# Side-chain replacements in a nanobody against a Caulobacter DUF6916 protein

The target was a DUF6916 domain-containing protein from an unclassified Caulobacter: MTLELTADLFDGHVGQTFRVGGVDLTLVLTAVERRAMQAWEAEITSRPPFTLMFRGPADAILPEGLRTLEAEGGPAYDLYIIPTHTPSTAHQNYQAVFN

The starting binder was a nanobody, numbered sequentially rather than by an antibody scheme: QVQLVESGGGLVQAGGSLRLSCAASGRSISDYYIGWFRQAPGKERDIVAAIGDDGSKTYYADSVKGRFTISRDNAKNTVYLQMNSLKPEDTAVYYCNANPVGSPSYPGYDSWGQGTQVTVSS

Co-folded model of the target and the binder:
Amino acid sequence: MTLELTADLFDGHVGQTFRVGGVDLTLVLTAVERRAMQAWEAEITSRPPFTLMFRGPADAILPEGLRTLEAEGGPAYDLYIIPTHTPSTAHQNYQAVFN
Amino acid sequence: QVQLVESGGGLVQAGGSLRLSCAASGRSISDYYIGWFRQAPGKERDIVAAIGDDGSKTYYADSVKGRFTISRDNAKNTVYLQMNSLKPEDTAVYYCNANPVGSPSYPGYDSWGQGTQVTVSS
């Protein structure tokens, strides 16, 4: 039933705040980073690879895992969220990888 | 997480054939596109062949086209590499690699097997 999630779907959400299901935490989608598809990948997959970059508060780290992220007013997405090394003391970065 | 175990490697004379298997466990391979890679000593790991999640699309490196065939059997949770007309330059450790497709209900990391040695003597 669920259509394939694509980078274009998420471009419209850049800058939006997402509520994380089950916890009192919000993340902001800061970027959709597209990876160049290697020639061999282009022959076997229809979806170009991309990564969603999120930013959250520095003092509340969301552990790696499958999370429901709801944009204000919907829609909601089930995304596997991974905290990344973040040298800033002002925020914590996260990513969701789509290969 | 999906776990991958390669098998079927060994020593073979030039012109011979081997069939490599990549058996998956933990997750169904129907959610993954699969690639076979090889690495000779002192070289980087190179793509050999790849197959899409439904098996309808394949890729072969120029050096193996017409000699190697990749296939998948989702019911057995296994991907194969049939290697015919083997040459000494095919000598390498062969690795399978699984990349998830579609909605990411698990980590977006690819997964690698431990590798299986193929040695082709002249």

All structures and binding outcomes described here were computed, and none was measured.

1. Changing binder Pro100 to Thr and Tyr106 to Leu had a negative predicted effect relative to the starting design, the first incumbent. Both residues lay in CDR3, the third binding loop, where the proline had grazed target Arg47 and Asn99 and the tyrosine had grazed target Tyr80. The variant could not be placed reliably on the target, so no new contacts explained the loss.

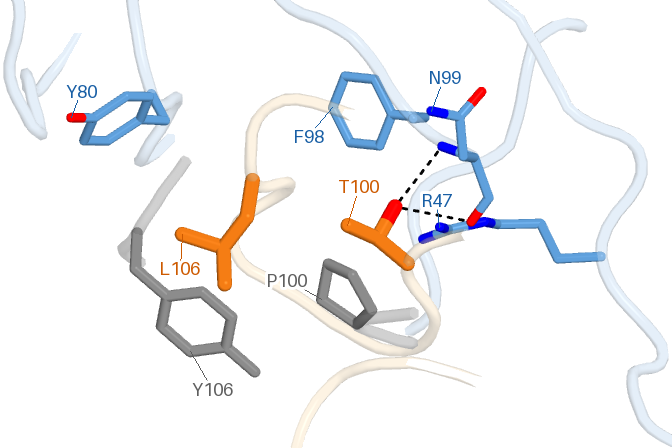
Binder Pro100 to Thr and Tyr106 to Leu, with old side chains gray, new ones orange, and target Arg47, Tyr80, Phe98 and Asn99 blue. Here and below, any dashes link polar atoms that lie close in one sampled model; the discussion ignores those that don't recur across predictions.

2. With binder Gly102 to Pro, Ser103 to Arg and Tyr109 to Trp, predicted affinity decreased, and the incumbent stayed. The Gly102 backbone had hydrogen-bonded to target Arg47, Ser103 had brushed target Leu5, and Tyr109 had rested against target Ile82. No dependable binding geometry emerged. Proline may have restricted a backbone that needed glycine's freedom, although either bulky replacement could also have interfered.

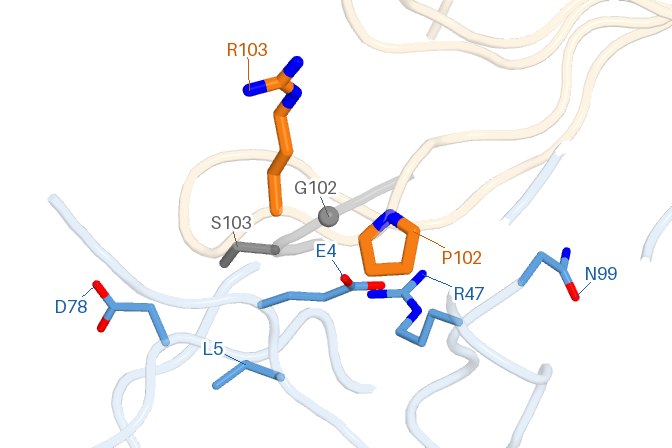
Binder Gly102 to Pro and Ser103 to Arg, overlaid on the earlier pose, near target Glu4, Leu5 and Arg47.

3. The variant carrying binder Tyr33 to Asp and Ser103 to Asn came out ahead in the prediction and became the incumbent. In CDR1, Asp33 kept the tyrosine's contact with target Ile44 but gave up its packing against Trp40 and hydrogen bond to Glu41. Asn103 reached further than serine, settling against target Leu5 and hydrogen-bonding to Arg47. Binder Ser105 gained a bond to the backbone of target Asn99 as binder Gly108 lost its bond to that residue. Binder Tyr106 also engaged target Tyr80, while binder Tyr109 left target Ile82. Neither replacement could be credited alone.

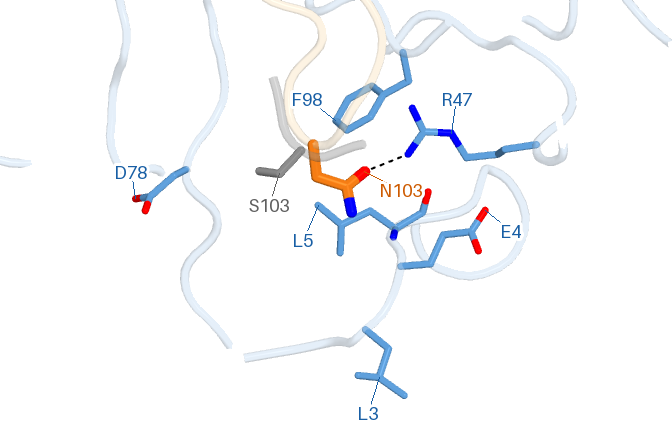
Binder Ser103 to Asn near target Leu5, Arg47, Asp78 and Phe98.

4. Binder Val101 to Asn and Tyr106 to Ser left predicted affinity about level and were not kept. Valine had packed against target Asn99 and tyrosine against target Tyr80, whereas their polar successors made only glancing contact. Binder Gly102 and Asn103 lost their bonds to target Arg47. Gains elsewhere may have compensated: binder Tyr59 met target Ile44, and binder Gly108 and Tyr109 returned to target Asn99 and Ile82, respectively.

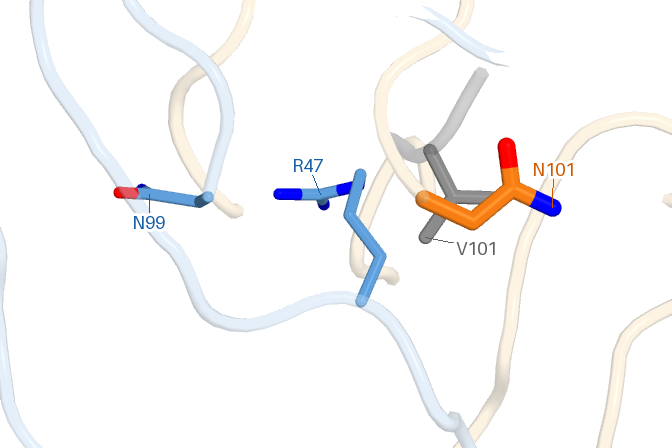
Binder Val101 to Asn beside target Arg47 and Asn99.

5. The predicted effect of binder Asn99 to Ile and Gly102 to Tyr was negative, so the incumbent remained. Binder Asn99 had hydrogen-bonded to the target's own Asn99, and the Gly102 backbone to target Arg47. Isoleucine has no polar side-chain group, and tyrosine needs much more room than glycine. Either might have mattered, but the modelled complex was too uncertain to tell.

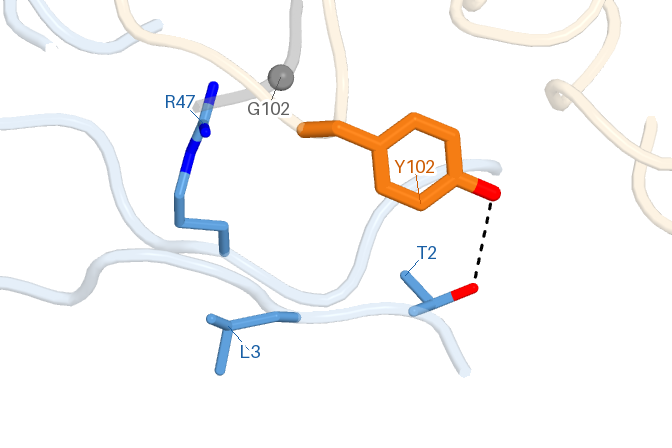
Binder Gly102 to Tyr with target Thr2, Leu3 and Arg47.

6. A single replacement, binder Asp33 to Phe, increased predicted affinity and gave a new incumbent. Aspartate had packed only against target Ile44, while the ring also covered Thr45 and Asn99. A hydrophobic face probably suited this patch better than a carboxylate, which is costly to remove from water. CDR3 adjusted too: the binder Val101 backbone bonded to target Arg47 and Asn99, binder Gly102 and Asn103 released target Arg47, and Asn103 moved from target Leu5 to Leu79.

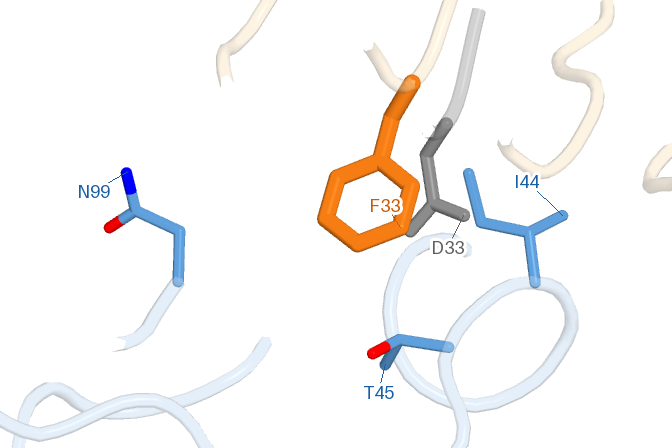
Binder Asp33 to Phe beside target Ile44, Thr45 and Asn99.

7. Combining binder Phe33 to Tyr with Tyr59 to Met put the variant behind the incumbent in the prediction. Tyr33 reached target Trp40 and hydrogen-bonded to Glu41, but no longer lay against target Asn99. In CDR2, Met59 touched target Trp40 and Glu43, as tyrosine had. The cost may have come from the lost Asn99 contact or the missing ring at binder position 59, and the added hydrogen bond did not offset it.

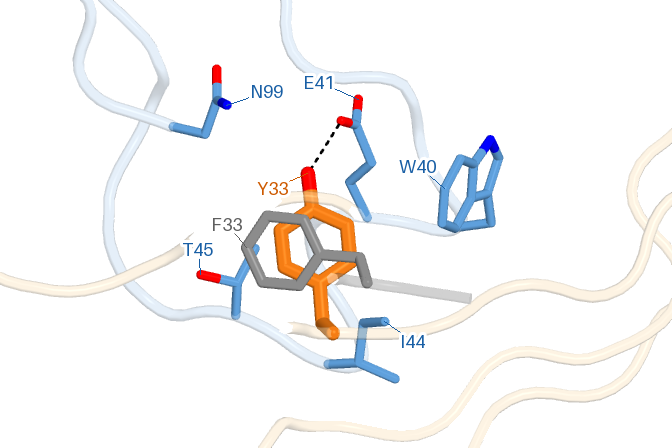
Binder Phe33 to Tyr among target Trp40, Glu41, Ile44, Thr45 and Asn99.

8. After binder Tyr106 to Phe and Pro107 to Phe, predicted affinity decreased sharply, and neither was kept. Tyr106 had leaned on target Tyr80, and Pro107 had nestled among target Tyr80, Ile82 and Val97. The new rings only skimmed the surface, the binder shifted, and its backbone at positions 100 and 101 lost hydrogen bonding to target Arg47 and Asn99. Compact proline may have supported a loop shape that phenylalanine could not.

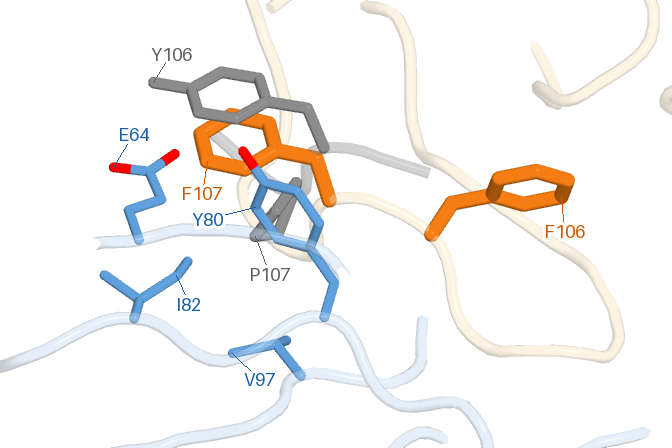
Binder Pro107 to Phe and Tyr106 to Phe with target Glu64, Tyr80, Ile82 and Val97.

9. On its own, binder Asp31 to Asn had a negative predicted effect, leaving the incumbent in place. Neither residue at this CDR1 position made lasting contact with the target, so any influence was presumably indirect. Binder Tyr106 lost its packing against target Tyr80, and binder Pro107 withdrew from target Ile82 and Val97, although binder Tyr109 picked up the Ile82 contact.

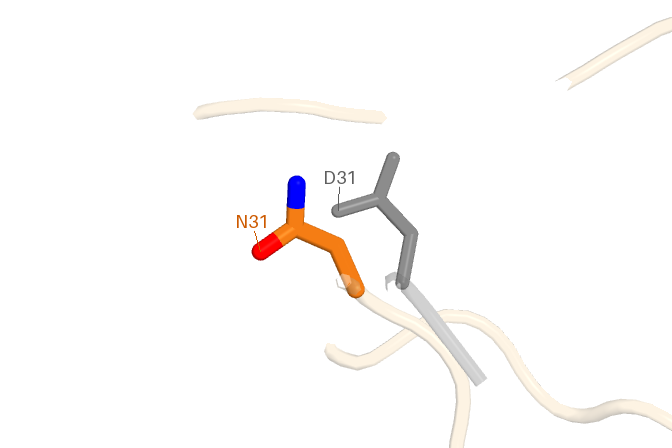
Binder Asp31 to Asn, with no target residue close enough to draw.

10. Binder Asp31 to Asn, Pro100 to Gly and Tyr106 to Gly together came out ahead in the prediction, and all were carried forward. Asn31 remained off the interface, Gly100 preserved the backbone bond to target Asn99, and Gly106 scarcely reached target Tyr80. Binder Gly108 and Tyr109 gained hydrogen bonds to target Asn99 and Glu64, respectively, while binder Asn103 and Pro107 lost some packing. Since Asn31 alone had been unfavorable, the glycines probably supplied the benefit, perhaps by letting CDR3 relax.

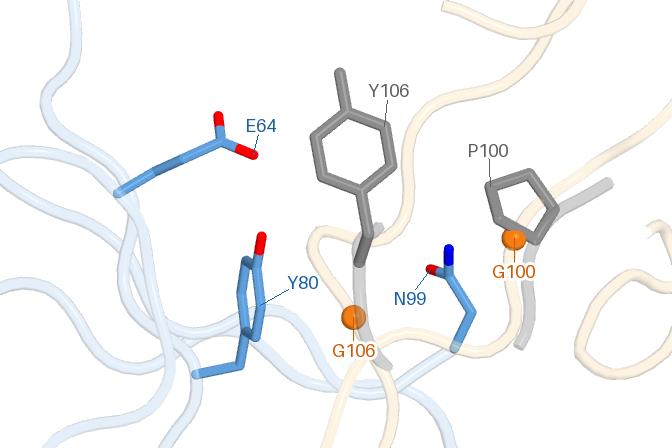
Binder Tyr106 to Gly and Pro100 to Gly near target Glu64, Tyr80 and Asn99.

11. For binder Phe33 to Pro, Ser105 to Glu and Gly108 to Ala, the predicted effect was strongly negative, and the incumbent stood. Phe33 had covered target Ile44, Thr45 and Asn99, Ser105 had brushed target Tyr80, and the Gly108 backbone had bonded to target Asn99. Losing the ring was a plausible cause, but without a trustworthy structure the replacements' roles remained unclear.

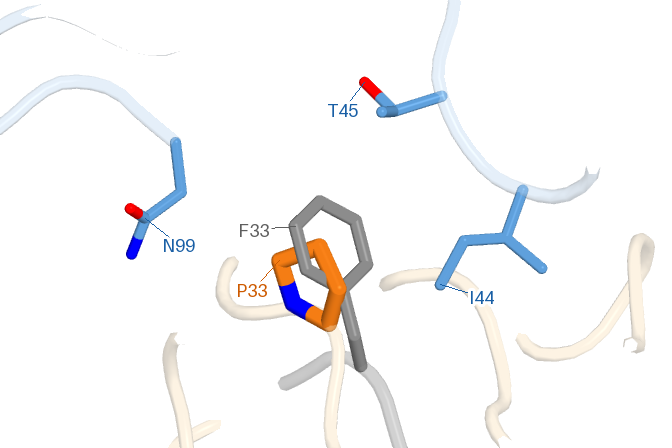
Binder Phe33 to Pro beside target Ile44, Thr45 and Asn99.

12. Binder Ile34 to Val and Asn99 to Thr increased predicted affinity, making this variant the incumbent. Position 34, in CDR1, had no persistent target contact before or after. Thr99 gave up the asparagine's hydrogen bond to target Asn99 and touched that residue only lightly. The contacts did not explain the gain.

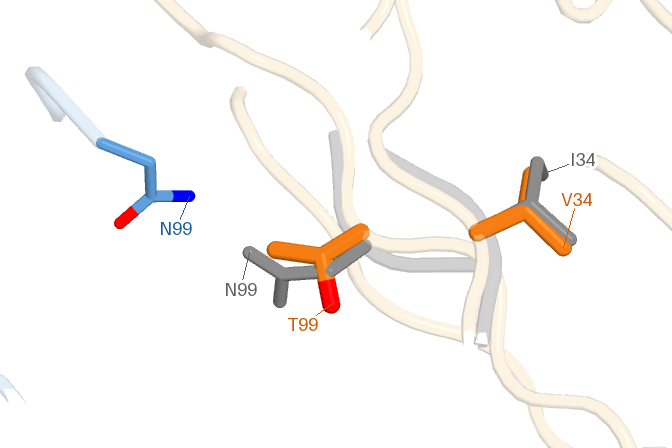
Binder Asn99 to Thr and Ile34 to Val with target Asn99.

13. A variant with binder Phe33 to Met, Thr99 to Gly and Pro104 to Leu came out far behind the incumbent in the prediction. It removed the ring lying over target Ile44, Thr45 and Asn99, a threonine near target Asn99, and a proline grazing target Leu66 and Tyr80. Its placement was unreliable. Each replacement added flexibility, which may have left the binding loops poorly organized.

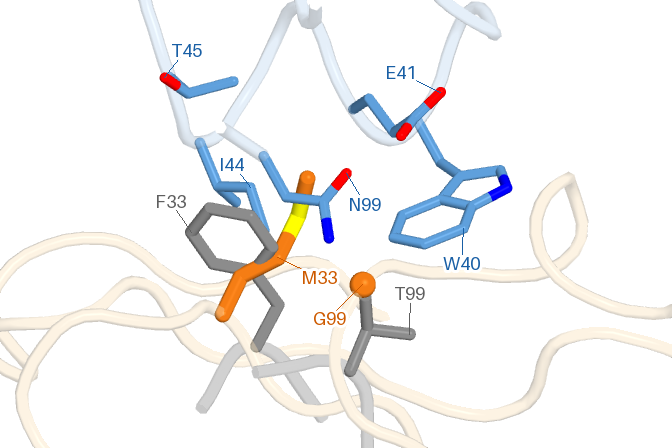
Binder Phe33 to Met and Thr99 to Gly near target Trp40, Ile44, Thr45 and Asn99.

14. The predicted effect of binder Ser105 to His and Asp110 to Ser was positive, and both entered the incumbent. Histidine, like serine, only skimmed target Tyr80, and binder position 110 made no steady contact in either form. In CDR2, binder Lys57 gained a hydrogen bond to the backbone of target Thr45. That distant bond may have helped, but the local contacts offered no explanation.

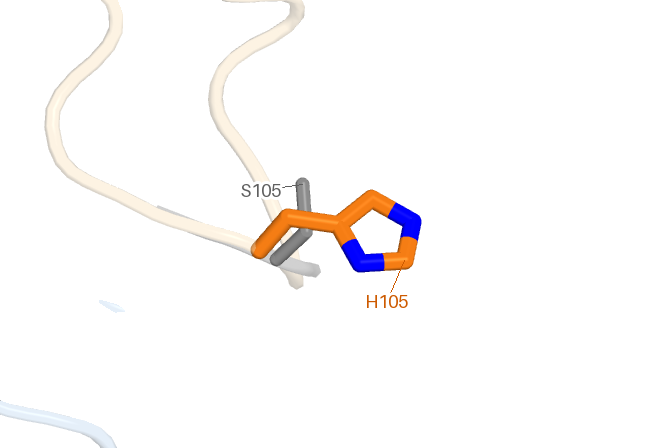
Binder Ser105 to His, with no target residue near enough to be shown.

15. With binder Tyr59 to Asn, Val101 to Gly and Tyr109 to Val, predicted affinity decreased greatly, and the variant was dropped. Tyr59 had lain against target Trp40 and Glu43, the Val101 backbone had bonded to target Arg47 and Asn99, and Tyr109 had covered target Ile82. No convincing complex formed in the prediction, possibly because shrinking these side chains weakened separate parts of the interface at once.

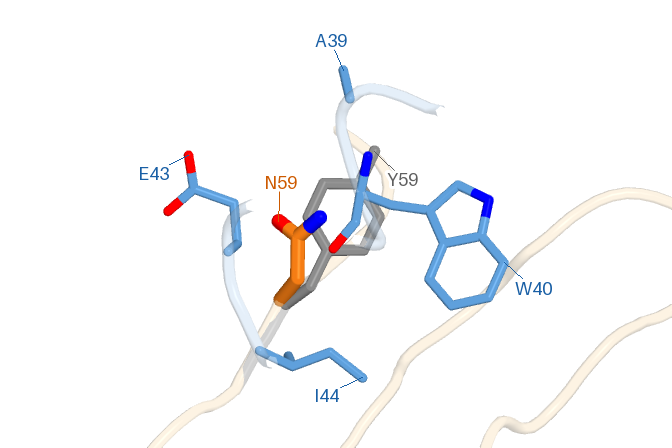
Binder Tyr59 to Asn, overlaid on the earlier pose, with target Ala39, Trp40, Glu43 and Ile44.

16. Binder Phe33 to Tyr and Asn103 to Ser roughly tied with the incumbent in the prediction and were not adopted. Tyr33 added packing against target Trp40 and a bond to Glu41, this time retaining target Asn99. The incumbent's Asn103 had by now settled against target Leu79, Tyr80 and Phe98, bonding to Arg47 and the backbones of Tyr80 and Val97. Serine preserved only part of that network, so gains and losses may have cancelled.

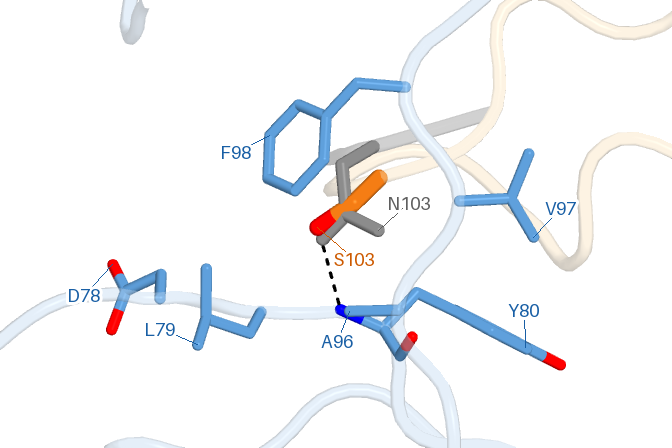
Binder Asn103 to Ser among target Leu79, Tyr80, Val97 and Phe98.

17. Changing binder Thr99 to Val had an essentially neutral predicted effect, and threonine stayed. Valine has nearly the same shape, with a methyl in place of the hydroxyl, and it packed more closely against target Asn99. This isolated replacement suggested that the hydroxyl was dispensable and that the closer contact added little.

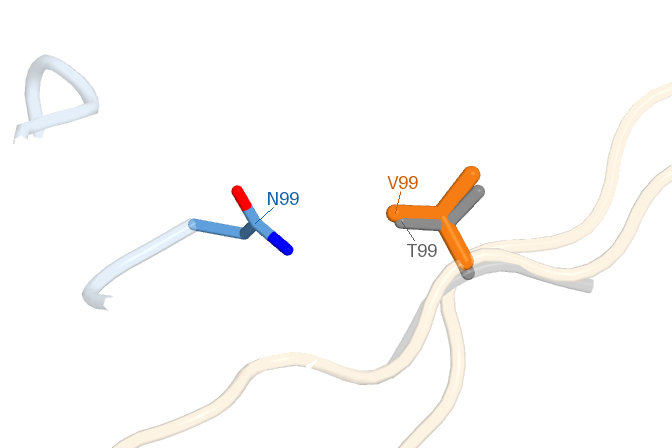
Binder Thr99 to Val beside target Asn99.

18. Binder Thr99 to Tyr and Gly106 to Arg came out behind the incumbent in the prediction. Where the old residues had made only faint contact, Tyr99 met target Asn99 and bonded to Glu41, while Arg106 lay against target Tyr80 and formed a salt bridge with Glu64. However, binder Lys57, Asn103 and Gly108 lost their bonds to target Thr45, Arg47 and Asn99, respectively. Accommodating the larger side chains may have cost more than their contacts returned.

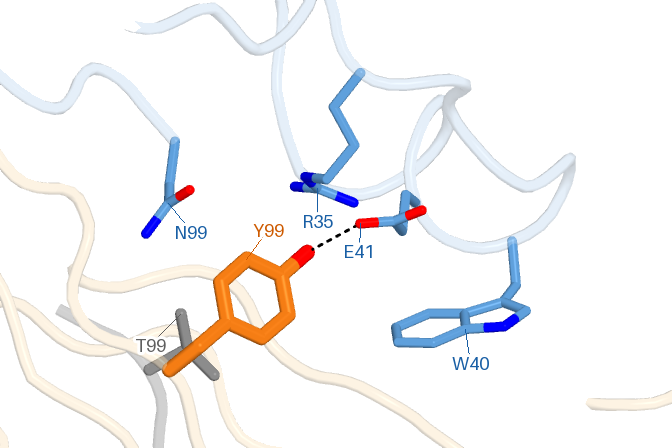
Binder Thr99 to Tyr with target Arg35, Trp40, Glu41 and Asn99.

19. Pairing binder Gly102 to Thr with Asn103 to Ser decreased predicted affinity steeply, and the incumbent was retained. Glycine had grazed target Arg47 and Val97, whereas threonine packed against target Val97 and Phe98 and bonded to the Val97 backbone. Ser103 kept only target Leu79 from the asparagine's network, and binder Lys57 lost its bond to target Thr45. Because Ser103 had been tolerated in variant 16, Thr102 or the combination seemed the likelier cause.

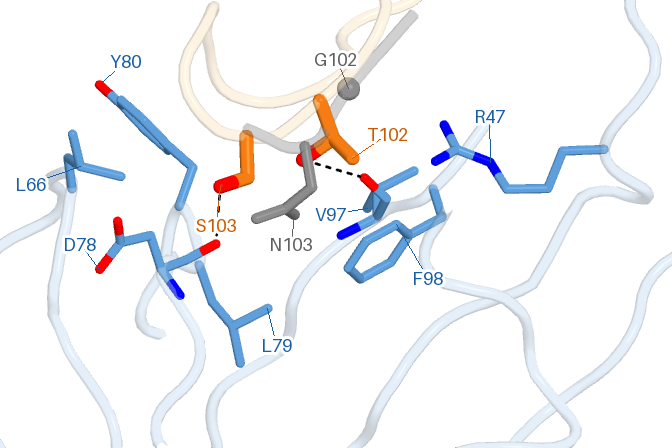
Binder Asn103 to Ser and Gly102 to Thr near target Arg47, Leu79, Tyr80, Val97 and Phe98.

The best design overall was variant 14, which came out far ahead of the start in the prediction: QVQLVESGGGLVQAGGSLRLSCAASGRSISNYFVGWFRQAPGKERDIVAAIGDDGSKTYYADSVKGRFTISRDNAKNTVYLQMNSLKPEDTAVYYCNATGVGNPHGPGYSSWGQGTQVTVSS

It carried binder Asp31 to Asn, Tyr33 to Phe, Ile34 to Val, Asn99 to Thr, Pro100 to Gly, Ser103 to Asn, Ser105 to His, Tyr106 to Gly and Asp110 to Ser. Its interface was modelled with confidence.

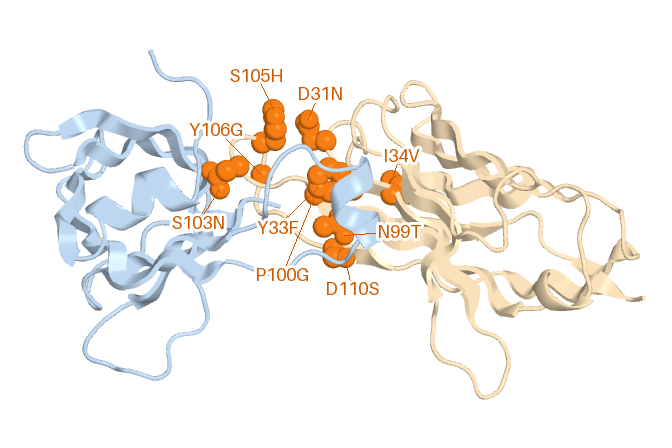
The whole final complex, with the target pale blue, the binder pale orange and side chains that differ from the start as orange spheres.

The predictions favored a largely hydrophobic cradle for the target helix bearing Trp40, Glu43 and Ile44, built from binder Phe33, Ala50, Lys57 and Tyr59 with framework residues Phe37 and Ile47. The clearest side-chain preference was for phenylalanine over aspartate at binder position 33, while tyrosine there gave mixed results in combinations.

In CDR3, they favored a loop that presented its backbone to the target. Binder Gly100, Val101 and Gly108 bonded this way to target Asn99, and binder Val101 and Asn103 to target Arg47. The compact, polar Asn103 also engaged the target backbone at Tyr80 and Val97, while the rings of binder Pro107 and Tyr109 covered target Tyr80 and Ile82, respectively. A small branched residue, threonine or valine, suited binder position 99.

The predictions disfavored variants that replaced binder Gly102, put a bulky aromatic at 99 or 107, or removed the ring at 59, although each of these came with other replacements. New hydrogen bonds or a salt bridge did not guarantee higher predicted affinity, particularly when existing backbone bonds were lost in exchange.